# Substitutions in a minibinder against a barstar family protein

The target was a barstar family protein from *Bradyrhizobium*.

Target sequence: MVRHKEALTLVEMSDSDFCEYGWKLARDDPATSVRFVRGRKMRTLAGVFDEFSAACQFPYYFGENYAALAECLGDLDWLNSSRFVLMISGFSELLAEEPVEMAALGRALATSIDEYNRSRQTSESAKSLFRVVVNGAAPHDVNQRSFFAAVATA

Starting binder: MRRFKVSVYAGDEEIVVYIEIDEEEIEAEDVLLDVMELFSDSEDIRTVEVFEVVDGEEVFSFRVELV

Computed backbone of the complex, before any changes:
Amino acid sequence: MVRHKEALTLVEMSDSDFCEYGWKLARDDPATSVRFVRGRKMRTLAGVFDEFSAACQFPYYFGENYAALAECLGDLDWLNSSRFVLMISGFSELLAEEPVEMAALGRALATSIDEYNRSRQTSESAKSLFRVVVNGAAPHDVNQRSFFAAVATA
Amino acid sequence: MRRFKVSVYAGDEEIVVYIEIDEEEIEAEDVLLDVMELFSDSEDIRTVEVFEVVDGEEVFSFRVELV
């Protein structure tokens, strides 16, 4: 039996089109929550934790580390939805000041996707319920490749 | 807006990456190359297939077999 993994979508569009793309997903499906995180605000790891926490409404006691991030993103029960889409804009700026952290962030997201999907899985072959949509990718970038490979294989 | 589905077959897994581009002159081969860069360190890949998704229907474009 072939295991199916489809968490990753890469797009190239203007910021305004990206915003509409994400809101259309939420309008078209009330069971889907859509949250935007901005690469411009996430040039450092501290920025990543702040942006994710604010955008996804993490509990006030969020610990600001990878384990806490994976736990919160793998949960998301407070959003009251059965599907989740994380929209990442300005991807070229993500961790631009700390590029060595890209692989670890990718792994934390992969862990989150796996946990989210498992906690909501039906009796049939599961499709990815947690999806990541990235605007402005440069797949030839070594650090971006490690991030995308981790997310795509979740 | 053009949407592609790229299926990467590695071991017992099918890994799907969707690509959406607002560009009419993009070719399926360019899409495949971009996705293959994501897996440039992998040695498990056997097959990569590219489909263009038109009105929700997957239209096969081409396949590459890797050794």
């Amino acid at each position: 039996m072939v295991r199916h993994k489809e968490a990753l979508t890469l797009v190239e569009m203007s910021d305004s089109d990206f915003c509409e793309y994400g809101w259309k997903l939420a309008r078209d499906d009330p069971a889907t929550s859509v949250r935007f995180v901005r690469g411009r605000k996430m040039r450092t790891l501290a920025g990543v934790f702040d942006e994710f926490s604010a955008a996804c409404q993490f509990p006030y006691y969020f610990g600001e580390n990878y384990a806490a991030l994976a736990e919160c993103l793998g949960d998301l029960d407070w959003l009251n939805s059965s599907r989740f889409v994380l929209m990442i804009s300005g991807f070229s700026e993500l961790l631009a000041e700390e590029p060595v952290e890209m692989a670890a962030l990718g792994r934390a997201l992969a862990t989150s996707i796996d946990e989210y999907n498992r906690s909501r899985q039906t009796s049939e072959s599961a499709k990815s319920l947690f999806r990541v949509v990235v605007n402005g990718a440069a797949p030839h970038d070594v650090n971006q490749r490690s991030f995308f490979a981790a997310v795509a294989t979740a | 807006m053009r949407r592609f589905k790229v299926s990467v077959y590695a071991g017992d897994e099918e890994i799907v990456v969707y690509i959406e581009i607002d560009e009419e002159e993009i070719e399926a081969e360019d899409v495949l190359l971009d996705v293959m860069e994501l897996f440039s360190d992998s040695e498990d890949i056997r097959t990569v297939e590219v489909f263009e998704v038109v009105d929700g229907e997957e239209v096969f474009s081409f396949r590459v077999e890797l050794v």

All structures and binding changes were computed predictions, not measurements.

## 1. Y18→V and E37→Y

Y18→V with E37→Y left predicted binding about unchanged, and the starting design remained the parent. On binder strand 2, valine kept tyrosine's backbone hydrogen bonds to target L8 and L10 and its packing against T9, while adding contact with E6. On helix 1, Y37 lay against target R145, giving up glutamate's salt bridge to it and contact with P139. Gains and losses may have offset each other.

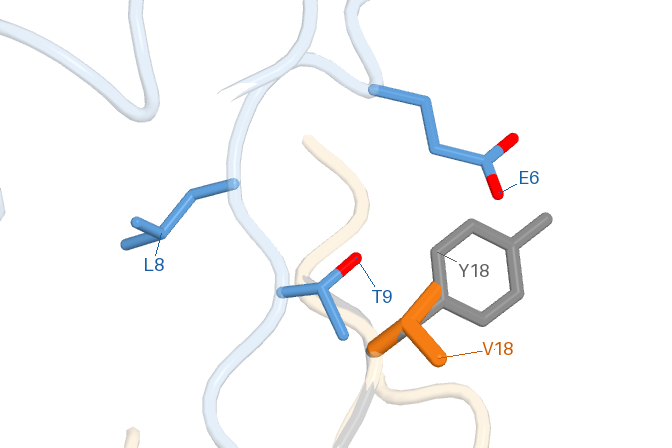
Y18→V beside target E6, L8 and T9, with the old side chain gray, the new one orange and target residues blue. Each close-up shows one of several predicted models, with close polar atoms joined by dashes; only those that persist from model to model count as bonds in the text.

## 2. L38→I

When the binder took on L38→I, the result was a large improvement in predicted binding, and this mutant became the parent. Leucine, on helix 1, had rested against target P139 and F148; isoleucine met F148 and A149, both on a target helix. The two side chains are equally large and nonpolar, so shape probably mattered: branching nearer the backbone seemed to suit this hydrophobic patch.

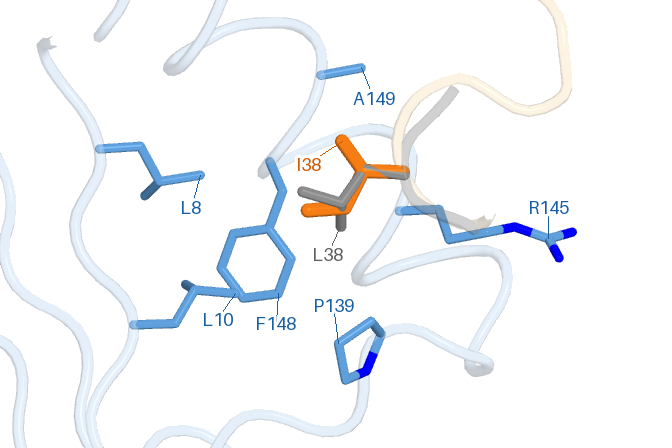
L38→I with target P139, F148 and A149.

## 3. V16→Y and E20→Y

In the mutant carrying V16→Y and E20→Y, predicted recognition of the target was far poorer than in the parent, and both were dropped. On strand 2, V16 had packed against target H4 and E6 and paired with the backbone of K5. Binder E20 had hydrogen-bonded to target Y21 and the backbone of L10 and E12. The mutant could not be placed reliably, so neither tyrosine could be singled out.

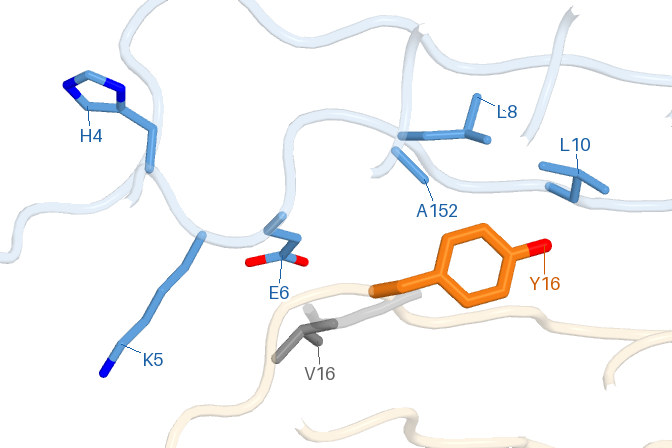
V16→Y near target H4, K5 and E6.

## 4. M1→F and S40→Q

With M1→F and S40→Q, engagement with the target was expected to stay about the same, and the parent was kept. Both sites lay in binder loops. F1 retained methionine's contact with target M13 and reached D17, while Q40 leaned on target R145, which serine had only grazed. Binder R3 also gained a hydrogen bond to target Y21, yet these additions around the rim brought no evident benefit.

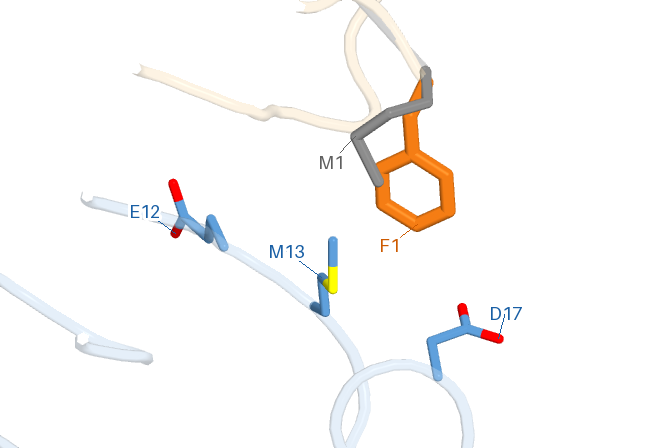
M1→F beside target E12, M13 and D17.

## 5. I38→M and S40→E

I38→M with S40→E greatly weakened predicted binding, and neither was kept. On helix 1, methionine still met target F148 but traded A149 for L10 and P139. In the adjoining loop, E40 turned a marginal contact with target R145 into a salt bridge. Replacing the compact isoleucine with a flexible chain plausibly cost more than that bridge returned, although the substitutions were not separated.

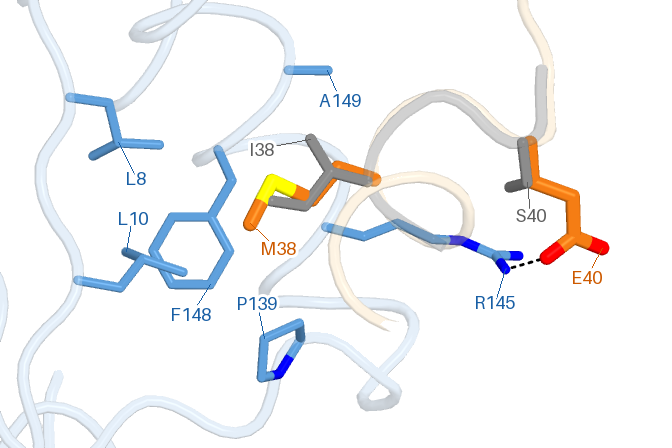
I38→M and S40→E among target L10, P139, R145, F148 and A149.

## 6. I21→N and E37→L

Introducing I21→N and E37→L resulted in better predicted binding, and both were carried forward. On strand 2, N21 settled against target E12, which isoleucine had scarcely reached. On helix 1, L37 exchanged the salt bridge to target R145 for packing against P139 and H140, while binder I19 drew away from target L10. A polar amide may suit the glutamate's surroundings, and leucine the two rings, but the gain belonged to the pair.

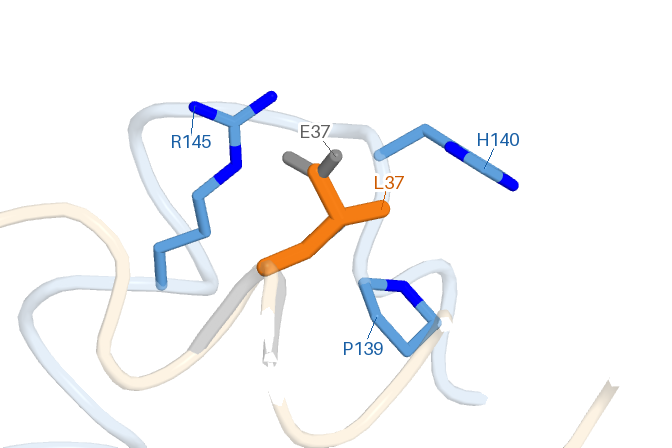
E37→L beside target P139, H140 and R145.

## 7. L37→T

In the L37→T mutant, modelled recognition was about equal to that of the parent, so leucine stayed. The shorter threonine only brushed target P139, H140 and R145. Elsewhere, binder I19 regained target L10 and binder S40 hydrogen-bonded to R145. Either these contacts compensated, or leucine's packing had contributed little.

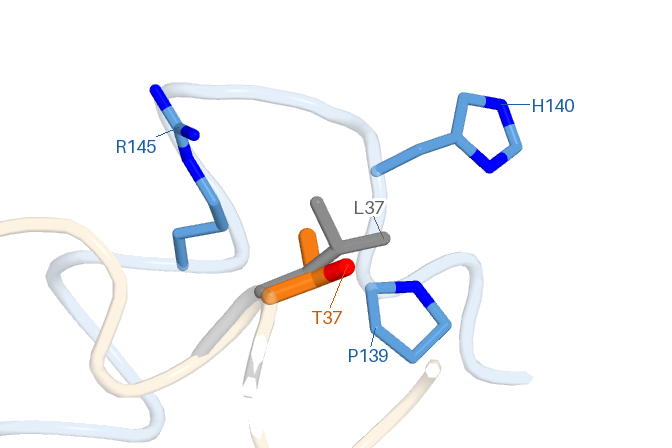
L37→T with target P139, H140 and R145.

## 8. E14→K, V16→M and I38→F

Once the binder took on E14→K, V16→M and I38→F, its predicted engagement was severely impaired, and the parent stood. On strand 2, E14 and V16 had paired with the target backbone at R3 and K5, and E14 had also hydrogen-bonded to H4. Binder I38 had covered target F148 and A149. No trustworthy arrangement emerged for the mutant. A positive charge beside the basic target segment, or added bulk at either nonpolar site, could have been responsible.

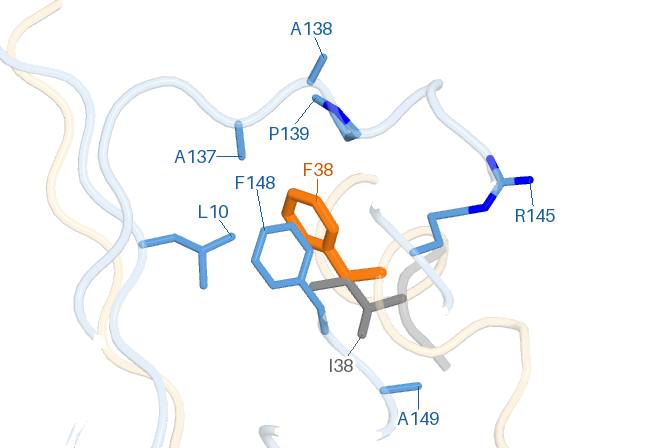
I38→F near target P139, R145, F148 and A149.

## 9. R3→F, V16→L and L37→I

R3→F, V16→L and L37→I together sharply weakened predicted binding and were discarded. In the parent, binder R3 on strand 1 had skimmed target Y21, V16 had lain against target H4 and E6, and L37 against target P139 and H140. The new contacts were too uncertain to read. Position 37 had already tolerated a change, whereas every mutant lacking V16 had fared badly, which cast suspicion on that site.

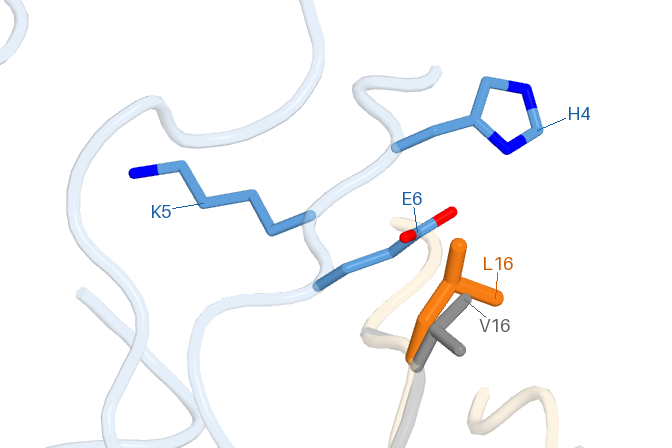
V16→L beside target H4, K5 and E6.

## 10. V16→Y

Making V16→Y alone resulted in a large loss of predicted binding, and valine was retained. This single change left the binder without a dependable placement, and could by itself have accounted for mutant 3. Valine is small, β-branched and well suited to strands. It probably fitted against target H4 and E6 while holding the backbone in position to bond with K5, as a bulky ring might not.

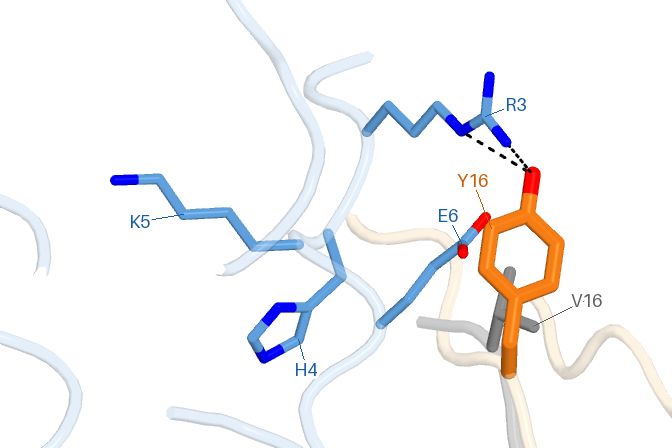
V16→Y with target R3, H4, K5 and E6.

## 11. I15→V, I19→P and F39→L

In the mutant combining I15→V, I19→P and F39→L, computed recognition was far poorer than in the parent, which was kept. Binder I15 on strand 2 and F39 on helix 1 had both touched target A152, and I19 had lightly contacted target L10. The mutant's position was unresolved. Smaller side chains may have uncovered A152, while proline, which lacks a backbone amide hydrogen, may have distorted the pairing strand.

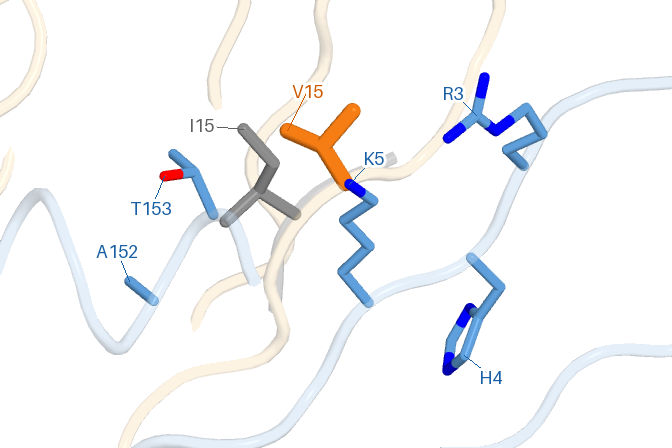
I15→V, laid onto the parent's pose, near target K5, A152 and T153.

## 12. I19→P, D34→P and L37→E

With I19→P, D34→P and L37→E, engagement was predicted to be heavily impaired, and none was adopted. The binder moved to a different pose in which none of the three held a consistent target contact. Previously, I19 had grazed target L10, and D34 and L37 had shared target P139. Prolines in both strand 2 and helix 1 could have deformed the binding surface, though a role for the glutamate was not excluded.

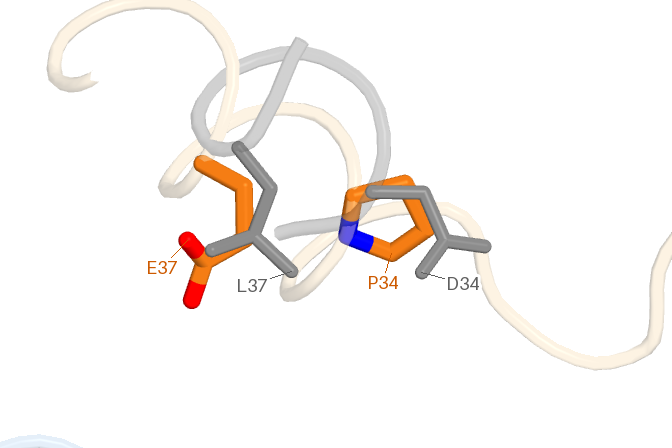
L37→E and D34→P, with the old binder laid onto the new pose and no target residue close enough to draw.

## 13. R3→Y, E20→I and N21→S

R3→Y, E20→I and N21→S strongly weakened modelled binding, so the parent remained. Binder R3 had sat at the edge of target Y21, while on strand 2, E20 had contacted target V11 and Y21, and N21 target E12. Isoleucine could not supply glutamate's side-chain hydrogen bond to Y21, and serine had less reach than asparagine. Without a credible complex, however, the contacts could not explain the loss.

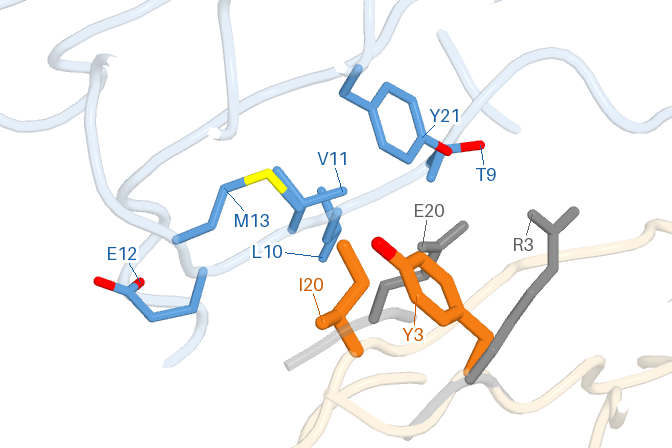
E20→I and R3→Y, laid onto the parent's pose, near target V11, E12 and Y21.

## 14. L37→Q

Giving the binder L37→Q produced essentially no change in predicted binding, and it was not carried forward. Glutamine preserved leucine's packing against target P139 and H140 and added a hydrogen bond to R145, while binder I19 returned to target L10. Leucine, threonine and glutamine had now performed alike, suggesting that this helix position did not require a hydrophobic side chain.

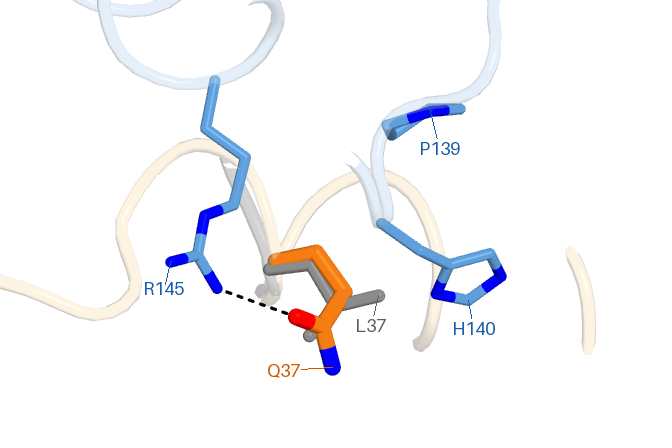
L37→Q beside target P139, H140 and R145.

## 15. E20→K and D22→E

In the mutant with E20→K and D22→E, predicted recognition fell far below the parent's, and the pair was rejected. Binder D22, in the loop after strand 2, had bonded to the backbone of target E12 and touched M13, close to the like-charged D17. No reliable binding mode was found for the mutant. Lysine's flexible, positively charged chain may have been a poor replacement for E20 against target V11 and Y21.

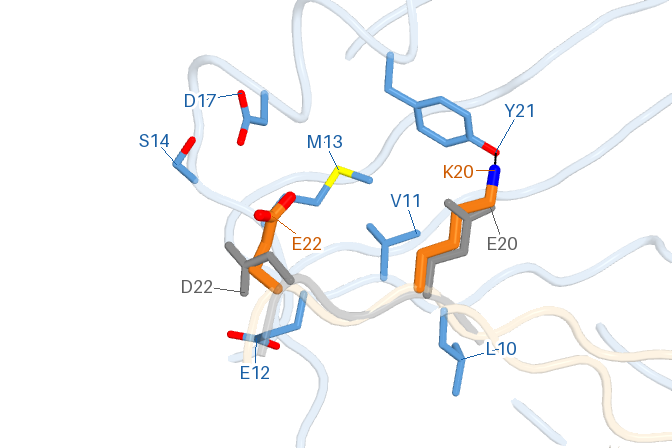
E20→K and D22→E near target V11, E12, M13, D17 and Y21.

## 16. I19→V, E20→F and D22→E

When the binder took on I19→V, E20→F and D22→E, its predicted engagement was enhanced, making this the new parent. F20 kept the backbone bonds to target L10 and E12. It lost the hydrogen bond to Y21 but spread across target T9, V11, M13 and Y21, a largely nonpolar surface suited to a ring. The longer E22 added a hydrogen bond to the backbone of target S14 and contact with D17, despite their like charges. V19, like isoleucine, hardly reached target L10, which binder V17 now contacted.

No substitution could be credited alone, but the presence of D22→E here pointed to lysine as the likelier problem in mutant 15.

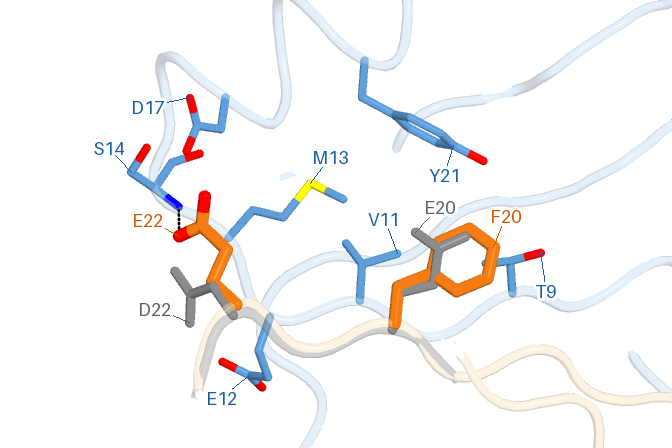
E20→F and D22→E with target T9, V11, M13, S14, D17 and Y21.

## 17. V35→M

V35→M greatly weakened predicted binding and was not kept. On helix 1, valine had made no lasting target contact, whereas methionine reached target P139, and binder I38 gained R145. However, binder D12 and E14 lost backbone bonds to target R3 and K5, respectively, and V17 lost target L10. The longer side chain may have shifted the binder enough to loosen one end of the strand pairing.

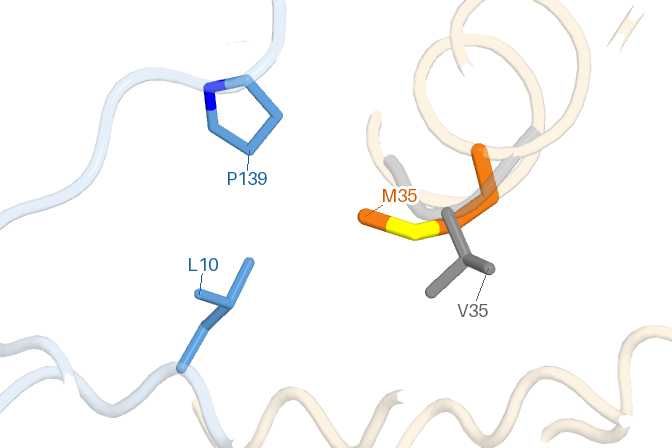
V35→M beside target L10 and P139.

## The resulting design and the target's preferences

Mutant 16 was the best design, with predicted binding far better than at the start and a confidently modelled interface. It carried I19→V, E20→F, I21→N, D22→E, E37→L and L38→I.

Final binder: MRRFKVSVYAGDEEIVVYVFNEEEEIEAEDVLLDVMLIFSDSEDIRTVEVFEVVDGEEVFSFRVELV

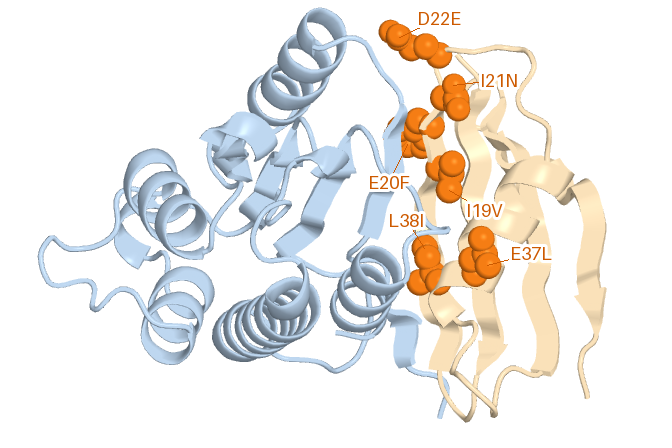
The final complex, with the target pale blue, the binder pale orange and side chains that differ from the start as orange spheres.

The predictions favored an intact binder strand running along target R3 to E12, held by backbone hydrogen bonds from positions 12, 14, 16, 18, 20 and 22. Position 16 preferred compact valine, and acidic E13 complemented target K5. At the other end, the best combination placed aromatic F20 over target V11, M13 and Y21, followed by polar N21 and E22, although each arrived with other substitutions.

On the binder helix, the predictions favored β-branched isoleucine at 38 against target F148 and A149, the clearest single gain. Hydrophobic I15 and F39 covered target A152, while position 37 accepted leucine, threonine or glutamine.

They disfavored larger residues at 16 and methionine at 35. Combinations containing proline at 19 or 34, lysine or isoleucine at 20, or methionine or phenylalanine at 38 also fared poorly. Extra contacts at the rim offered little predicted benefit, and did not make up for disturbed strand pairing.